# Nanobody mutations against the Lutibacter citrate lyase acyl carrier protein

The target was the citrate lyase acyl carrier protein from Lutibacter: MEIIRKSQSGSFESSDIIILIEPVEPNSGRNIDIDSSVMLEYGTTIKELIISKLDSYNISDIHLIAKDKGALELTINARLETAIKRACNIQKATMA

The starting nanobody, numbered sequentially along the chain, was: EVQLVESGGGLVQAGGSLRLSCVASGITVETDFMAWYRQPPGNERDWVATIYRESTWYADSVKGRFTVSRDNAKNTLYLQMNSLEPEDTATYYCWDYDDNIWGQGTLVTVSS

Predicted starting complex, target first:
Amino acid sequence: MEIIRKSQSGSFESSDIIILIEPVEPNSGRNIDIDSSVMLEYGTTIKELIISKLDSYNISDIHLIAKDKGALELTINARLETAIKRACNIQKATMA
Amino acid sequence: EVQLVESGGGLVQAGGSLRLSCVASGITVETDFMAWYRQPPGNERDWVATIYRESTWYADSVKGRFTVSRDNAKNTLYLQMNSLEPEDTATYYCWDYDDNIWGQGTLVTVSS
């Protein structure tokens, strides 16, 4: 999958996360910026979830910004999924 | 004290333009994660646009018609709304992520 447009998912509420995505030049790599109200305790976990999701879609070039207010892993995965799908011009081409 | 004050709302005919202002105090708007939301009458609050550093994001319903910007000298966030439609009728709020602060809102009514 390729990131071809900007997207946002999530909300400002406690226990939620906002995901912002924008495309970058081909072969620029991944630029992942994380800001979390529980960064010392949870920042590594959030980064691992983001990397795992990007790996699952074979996304090599992205700028992703995560603004977390204590989201649970299930919420983080859902917001990532929504933001990635909104940013890709994917209709169902990668699904078998 | 952190405070956001929206202004610039009013009654406008379809096809018209308005510019909303959000004056901030107690924070700087320069690089902050800030957004515009709107609440149509009887409905939930919807995301409109986000600004963070030098980048902006827009809801599909407003892309190409609305532009968010800021004036750091006046510590003010703007929403320029063009080609307004009756569906844009709502109370518009600015929002700051770091302090989770909302303004009081400014009403925009778009008549046909």
């Amino acid at each position: 999958m390729e990131i071809i447009r900007k997207s946002q998912s999530g909300s400002f509420e406690s226990s939620d996360i906002i995901i912002l995505i924008e495309p970058v030049e081909p072969n620029s790599g991944r630029n992942i910026d994380i800001d979390s109200s529980v960064m010392l305790e949870y920042g590594t976990t959030i980064k691992e979830l983001i990397i795992s999701k990007l790996d699952s879609y074979n996304i090599s070039d992205i700028h992703l910004i995560a603004k977390d207010k204590g989201a649970l892993e299930l919420t983080i995965n859902a917001r990532l999924e929504t933001a990635i799908k909104r940013a890709c011009n994917i209709q169902k081409a990668t699904m078998a | 004290e952190v405070q956001l004050v929206e202004s610039g709302g009013g009654l406008v005919q379809a096809g018209g333009s308005l510019r909303l202002s959000c004056v901030a105090s107690g924070i700087t708007v320069e690089t902050d994660f800030m957004a515009w939301y709107r609440q149509p009458p009887g409905n939930e609050r919807d995301w409109v646009a986000t600004i963070y550093r030098e980048s902006t994001w827009y809801a599909d319903s407003v892309k190409g018609r609305f532009t968010v910007s800021r004036d750091n000298a006046k510590n003010t966030l703007y929403l320029q709304m063009n080609s307004l439609e009756p569906e844009d009728t709502a109370t518009y709020y600015c929002w700051d992520y770091d302090d989770n602060i909302w303004g009081q809102g400014t009403l925009v009514t778009v008549s046909s």

None of these binders was made or assayed, so the structures and binding effects are all predictions.

## CDR2 and its neighbors on the target's strands

Round 1 combined S55N and W57L in CDR2 with D98E in CDR3, and predicted affinity was far lower than for the starting design, the initial template. Binder W57 had lain against target K6, L20, E22 and I65 and hydrogen-bonded to the I21 backbone, while binder S55 had bonded to target E22. The variant had no reliable pose, perhaps because leucine lacks both the breadth and the NH of an indole.

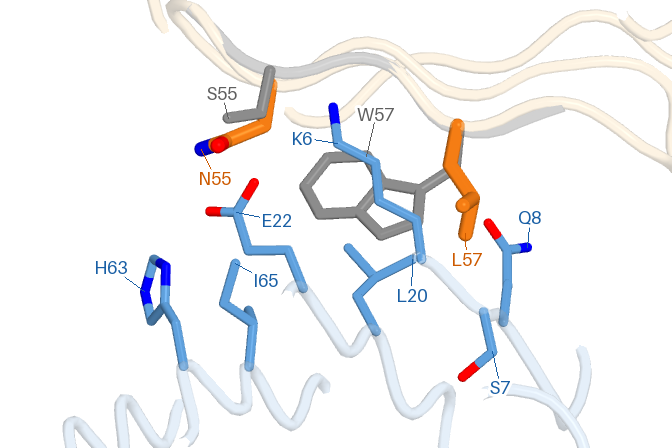
W57L and S55N overlaid on the template's pose near target K6, L20 and E22, with old side chains gray, new ones orange and target residues blue. Each close-up shows one of several predicted models, with close polar atoms joined by dashes; the text goes by what most predictions agree on, which may be fewer bonds.

Round 2 tried F33L in CDR1 with W57N, Y97D and D98S, and the variant was predicted to bind far less tightly than the template. It could not be placed with confidence. Aromatic rings had gone from every CDR, including binder F33 over target I18, L20 and K67, which probably removed much of the nonpolar contact.

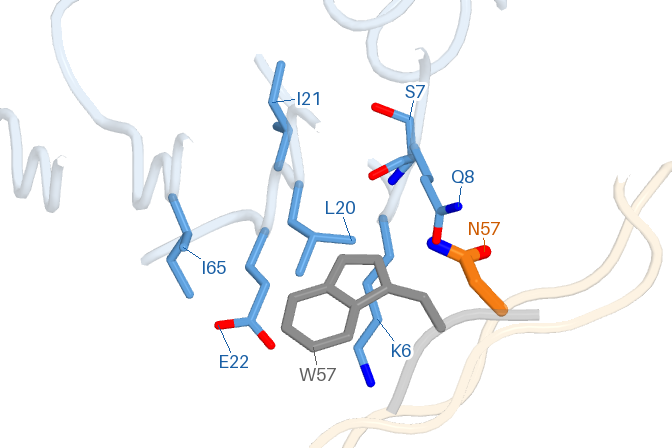
W57N beside target K6, L20, I21 and I65.

In round 3, with F33Y, Y52W, Y97F and D98N, the modelled grip loosened sharply. Binder Y52 had hydrogen-bonded to target K67, and binder Y97 to the backbone of target D68. Losing those hydroxyls or adding bulk at 33 and 52 may have hurt, but no dependable pose emerged to check.

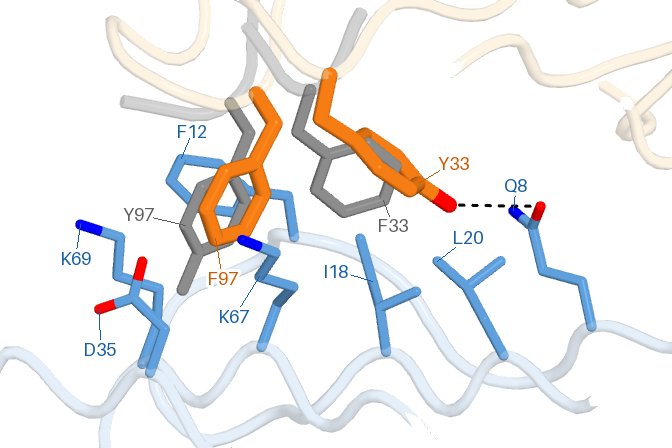
Y97F and F33Y near target I18, L20, K67 and K69.

Round 4 introduced Y52L, S55T and W57F, and computed affinity fell far below the template's. Binder Y52 and W57 had both touched target I65, and the smaller replacements may have covered that strand poorly. The binding mode was unresolved.

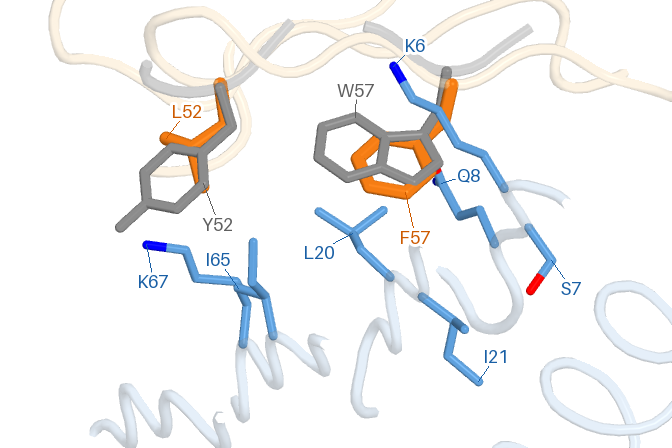
W57F and Y52L near target L20, I65 and K67.

## CDR3 and the surface around target F12 and I18

Round 5 made F33I, T50W and Y97Q, and the variant was expected to bind about as tightly as the template, which was kept. Binder I33 retained target K67 but lost I18 and L20, which binder W50 now covered, suggesting that one mutation compensated for the other. Binder Q97 moved over to target F12. Binder D32 gained a salt bridge to target K67 but approached the like-charged D35, and binder W47 lost its hydrogen bond to target Q8.

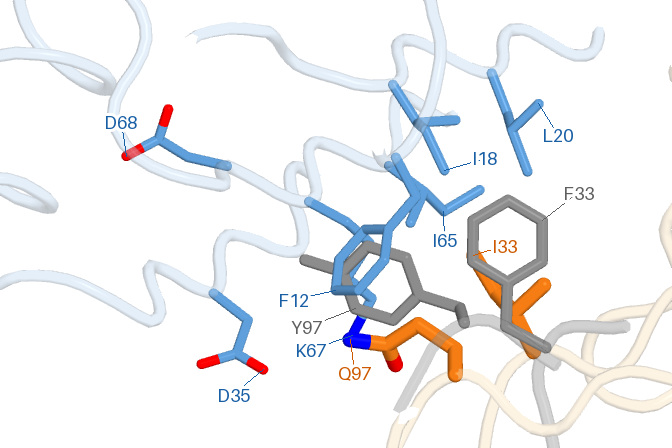
Y97Q and F33I with target F12, I18, L20 and K67.

With T56E, W95M and Y97Q in round 6, the predicted grip became much looser. Binder W95 had rested on target F12 and I18, and flexible methionine may be a poor substitute for its flat ring. Binder T56 had made a backbone hydrogen bond to target K6, whose fate was unclear without a firm pose.

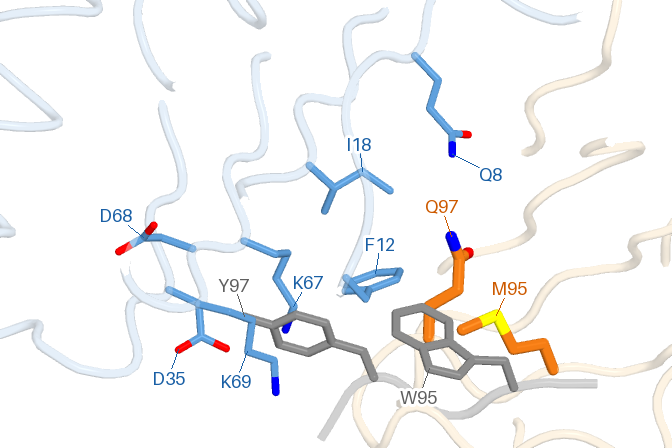
Y97Q and W95M near target Q8, F12, I18 and K67.

Round 7 paired W95M and Y97Q with T56S and D98N, and predicted affinity was lower than the template's. Again the indole over target F12 and I18 was gone and the placement uncertain. The drop was smaller than in round 6, so binder position 56, 98 or both evidently mattered too.

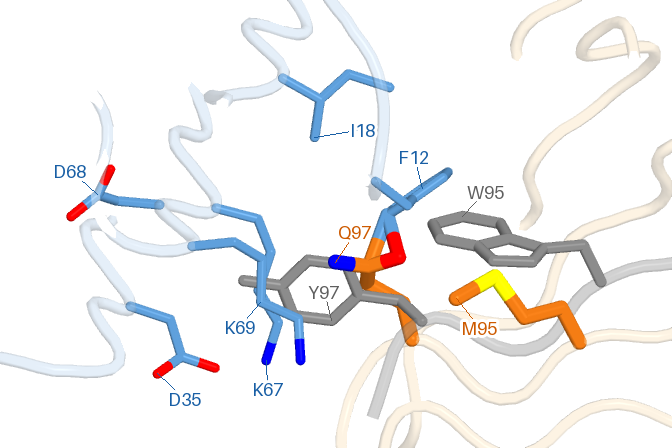
Y97Q and W95M beside target F12, I18 and K69.

Round 8 tested Y52W, W95R and Y97E, and the variant was computed to bind less tightly than the template. No convincing complex formed. Charged groups had replaced the rings lying on target F12, I18, K67 and K69, and the cost of burying them may have outweighed any attraction between glutamate and those lysines.

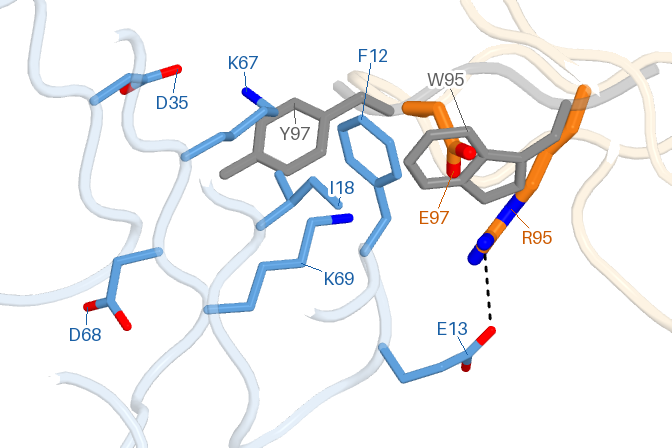
Y97E and W95R near target F12, I18, K67 and K69.

In round 9, S55H, Y97H and N100H loosened the modelled grip greatly. Binder N100 had only grazed target F12, so disturbed hydrogen bonds from binder S55 and Y97 were a plausible cause, though the pose was too uncertain to tell.

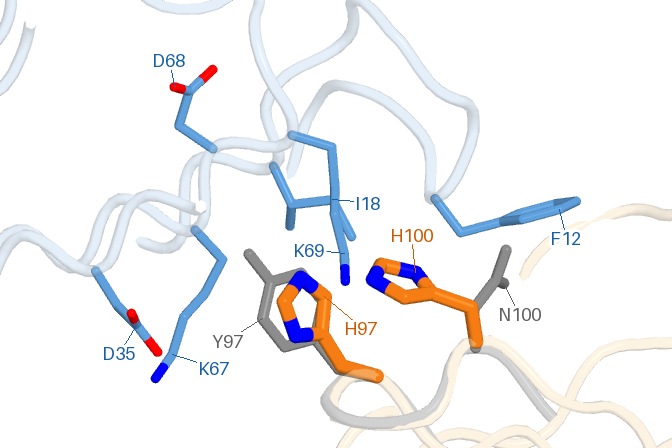
Y97H and N100H overlaid on the template's pose near target F12, D68 and K69.

Round 10 brought T50I, W57Y and Y97L, and predicted affinity was far lower, with no settled pose. Binder T50 had hydrogen-bonded to target Q8, which an isoleucine side chain cannot do. Tyrosine at 57 may also have been unable to match tryptophan's fit against target L20 and the I21 backbone.

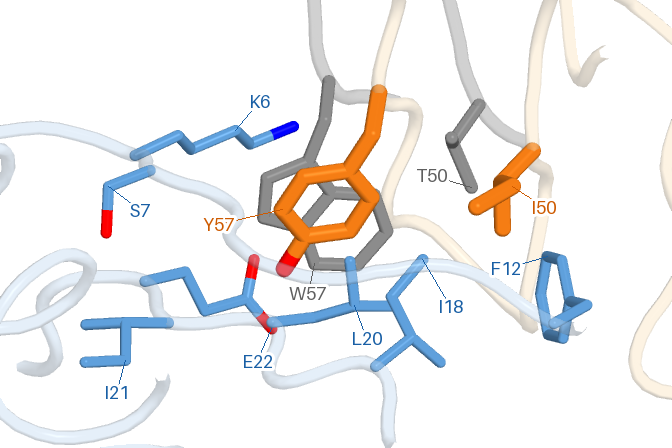
W57Y and T50I near target K6, L20 and I21.

## CDR1 and CDR3 around target K67 and K69

Round 11 combined T28E, F33L, E54Q and Y97F. The variant was predicted to bind about as tightly as the template, so the starting design stayed. Binder L33 kept target L20 and K67 but lost I18, while binder F97 picked up I18 and swapped the hydrogen bond to target D68 for a backbone bond to K69. It looked like an even trade, and binder positions 28 and 54 made no lasting contact.

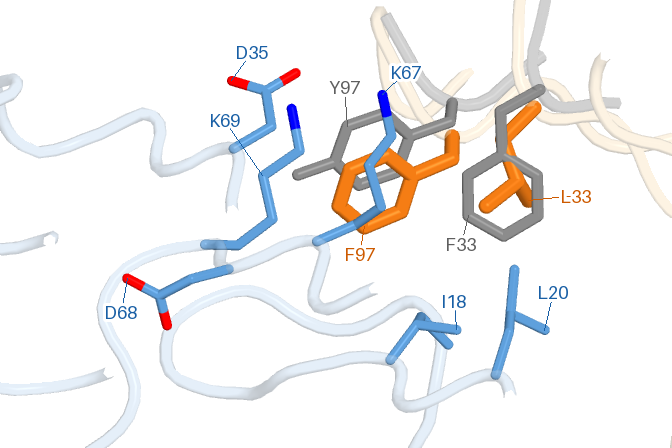
Y97F and F33L with target I18, L20, K67 and K69.

In round 12, with F33L, S55G, Y97F and D99N, the predicted grip tightened greatly, and this variant became the template. Binder F97 now reached target S15, I17 and I18 as well as K67 and K69, and binder L33 sat on I18 and K67. Framework residues Y37 and R45 engaged target F12, and binder D98 moved clear of target D35, although G55 gave up the bond to target E22.

F33L and Y97F had also appeared in round 11, so the difference lay in adding S55G and D99N or omitting T28E and E54Q. Neither G55 nor N99 touched the target steadily, which suggested an indirect effect through loop shape or charge.

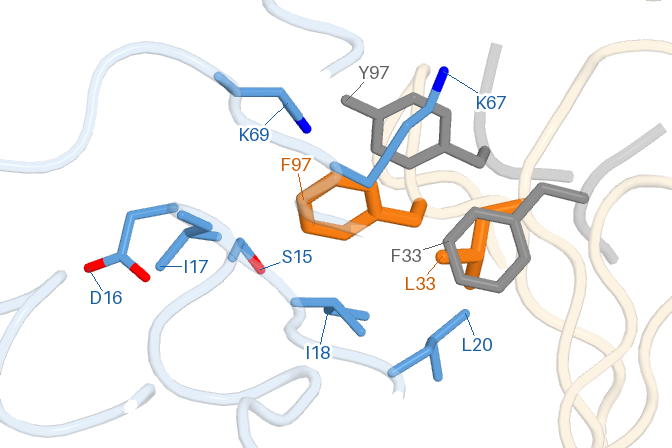
Y97F and F33L with target S15, I17, I18, K67 and K69.

Round 13 put L33F, R53N, F97S and N100L on the new template, and computed affinity was far lower. The variant had no trustworthy pose. Serine was probably too small to fill the site of binder F97 between target S15 and K69, and asparagine could not keep the salt bridge from binder R53 to target D33.

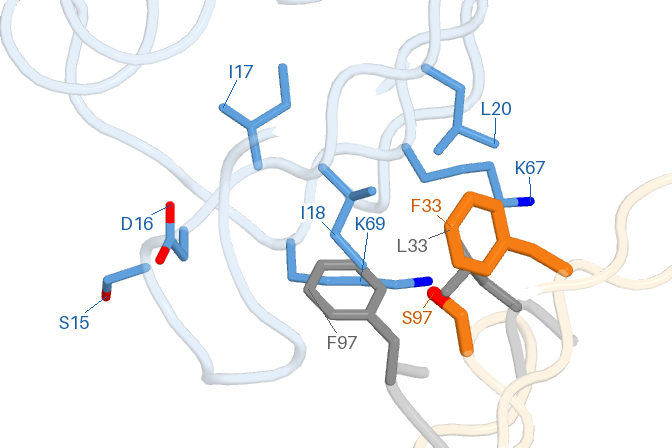
F97S and L33F near target S15, I17, I18 and K67.

Round 14 added T31L and the reversions F97Y and N99D, and the variant was expected to bind far less tightly than the template. The pose shifted: binder Y97 hydrogen-bonded to the backbone of target K67 and D68 but left S15 and I17. Binder L33 lost target I18, and the new framework interactions with target F12 disappeared. The hydroxyl may have redirected the ring, although binder positions 31 and 99, both without steady contacts, could have contributed.

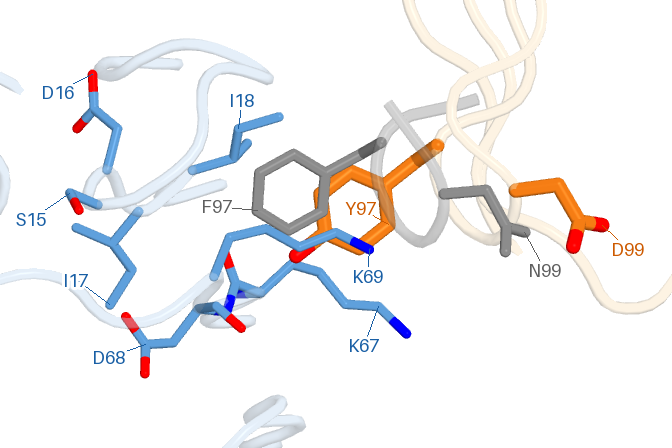
F97Y and N99D with target S15, I17, K67 and D68.

In round 15, T31K, E54Q and F97Q tightened the modelled grip, and all were carried into the template. Binder Q97 lost target S15 and I17 but still lay along I18, K67 and K69, and it hydrogen-bonded to the K67 backbone. Binder D98 gained a backbone bond to target K69 while nearing D35 again, and hydrogen bonds from binder Y37 and Y52 to target F12 and D35, respectively, were lost.

These mixed changes did not clearly explain the gain. Binder K31 and Q54 had no steady contacts, but the more positive charge might have suited the target's acidic residues.

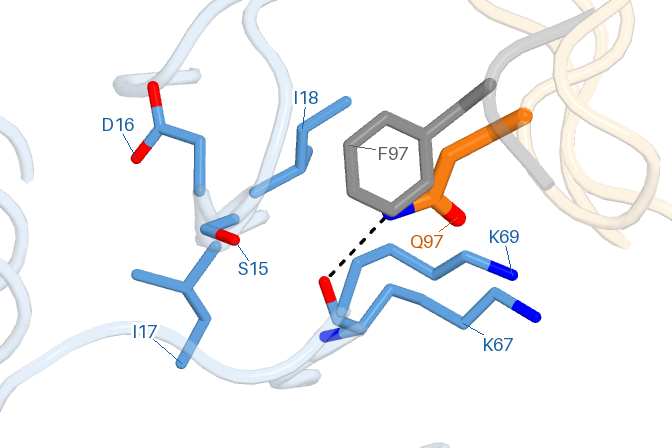
F97Q beside target I18, K67 and K69.

## The patch over target I18 and L20

Round 16 made L33V, Y52E, T56D and N100V, and predicted affinity dropped far below the template's. Binder Y52 had covered target L20, I65 and K67, a largely nonpolar surface that probably suited a carboxylate badly. The shorter binder V33 may also have missed target I18, but the complex could not be modelled reliably.

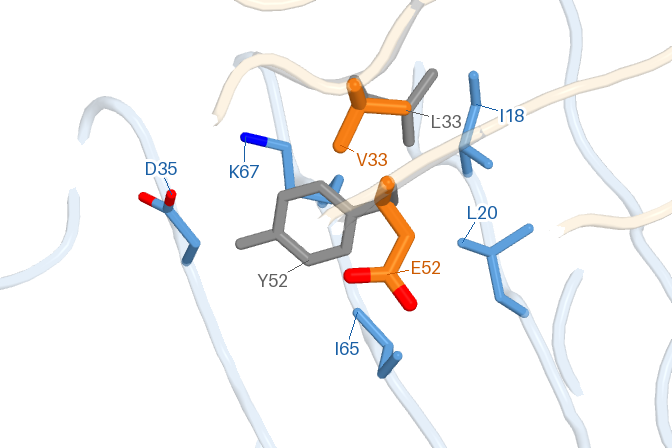
Y52E and L33V overlaid on the template's pose near target I18, L20, I65 and K67.

Round 17 tried L33D, T50L, T56E and W95H, and the variant was predicted to bind far less tightly than the template, with no clear pose. Binder L33 and W95 had both covered target I18, and binder T50 had bonded to target Q8. The mutations probably put polar groups against a greasy surface while removing a useful hydroxyl.

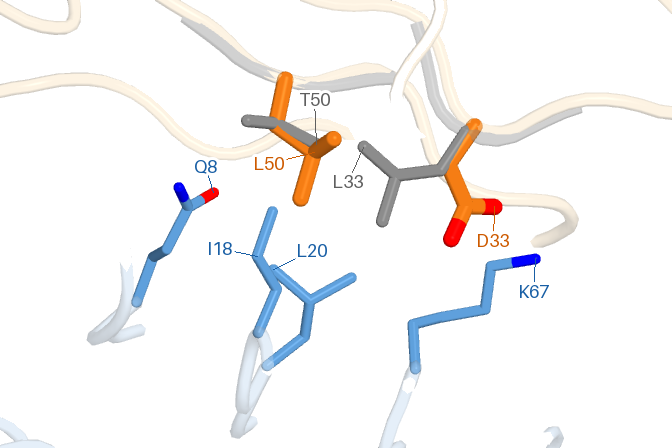
L33D and T50L overlaid on the template's pose near target Q8, I18 and L20.

## The whole interface

The best design came from round 15 and was predicted to bind far better than the start. It carried T31K, F33L, E54Q, S55G, Y97Q and D99N: EVQLVESGGGLVQAGGSLRLSCVASGITVEKDLMAWYRQPPGNERDWVATIYRQGTWYADSVKGRFTVSRDNAKNTLYLQMNSLEPEDTATYYCWDQDNNIWGQGTLVTVSS

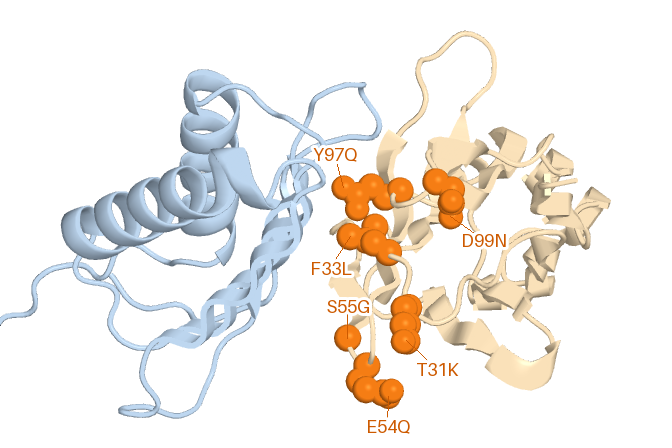
The final complex, with the target pale blue, the binder pale orange and side chains that differ from the start as orange spheres.

The predictions favored aromatic cover of the target's strands and F12 loop: binder W57 and Y52 over target L20 and I65, and binder W95 over target F12 and I18, with framework Y37 and W102 also on F12. Around these sat hydrogen bonds from binder W47 and T50 to target Q8, and salt bridges from binder D60 and D98 to target R5 and K67. Binder position 33 did best with a medium-sized hydrophobe such as leucine, and 97 with an uncharged side chain long enough to lie along target I18, K67 and K69, either glutamine or phenylalanine. The bond from binder S55 to target E22 was dispensable.

Mutations always came in groups, so these preferences are inferences. Still, every variant that replaced binder Y52, W57 or W95 had weaker predicted binding, even when another aromatic went in, as did every variant with an acidic residue at 33, 56 or 97. The predictions favored keeping those rings and avoiding new charges on the nonpolar patch.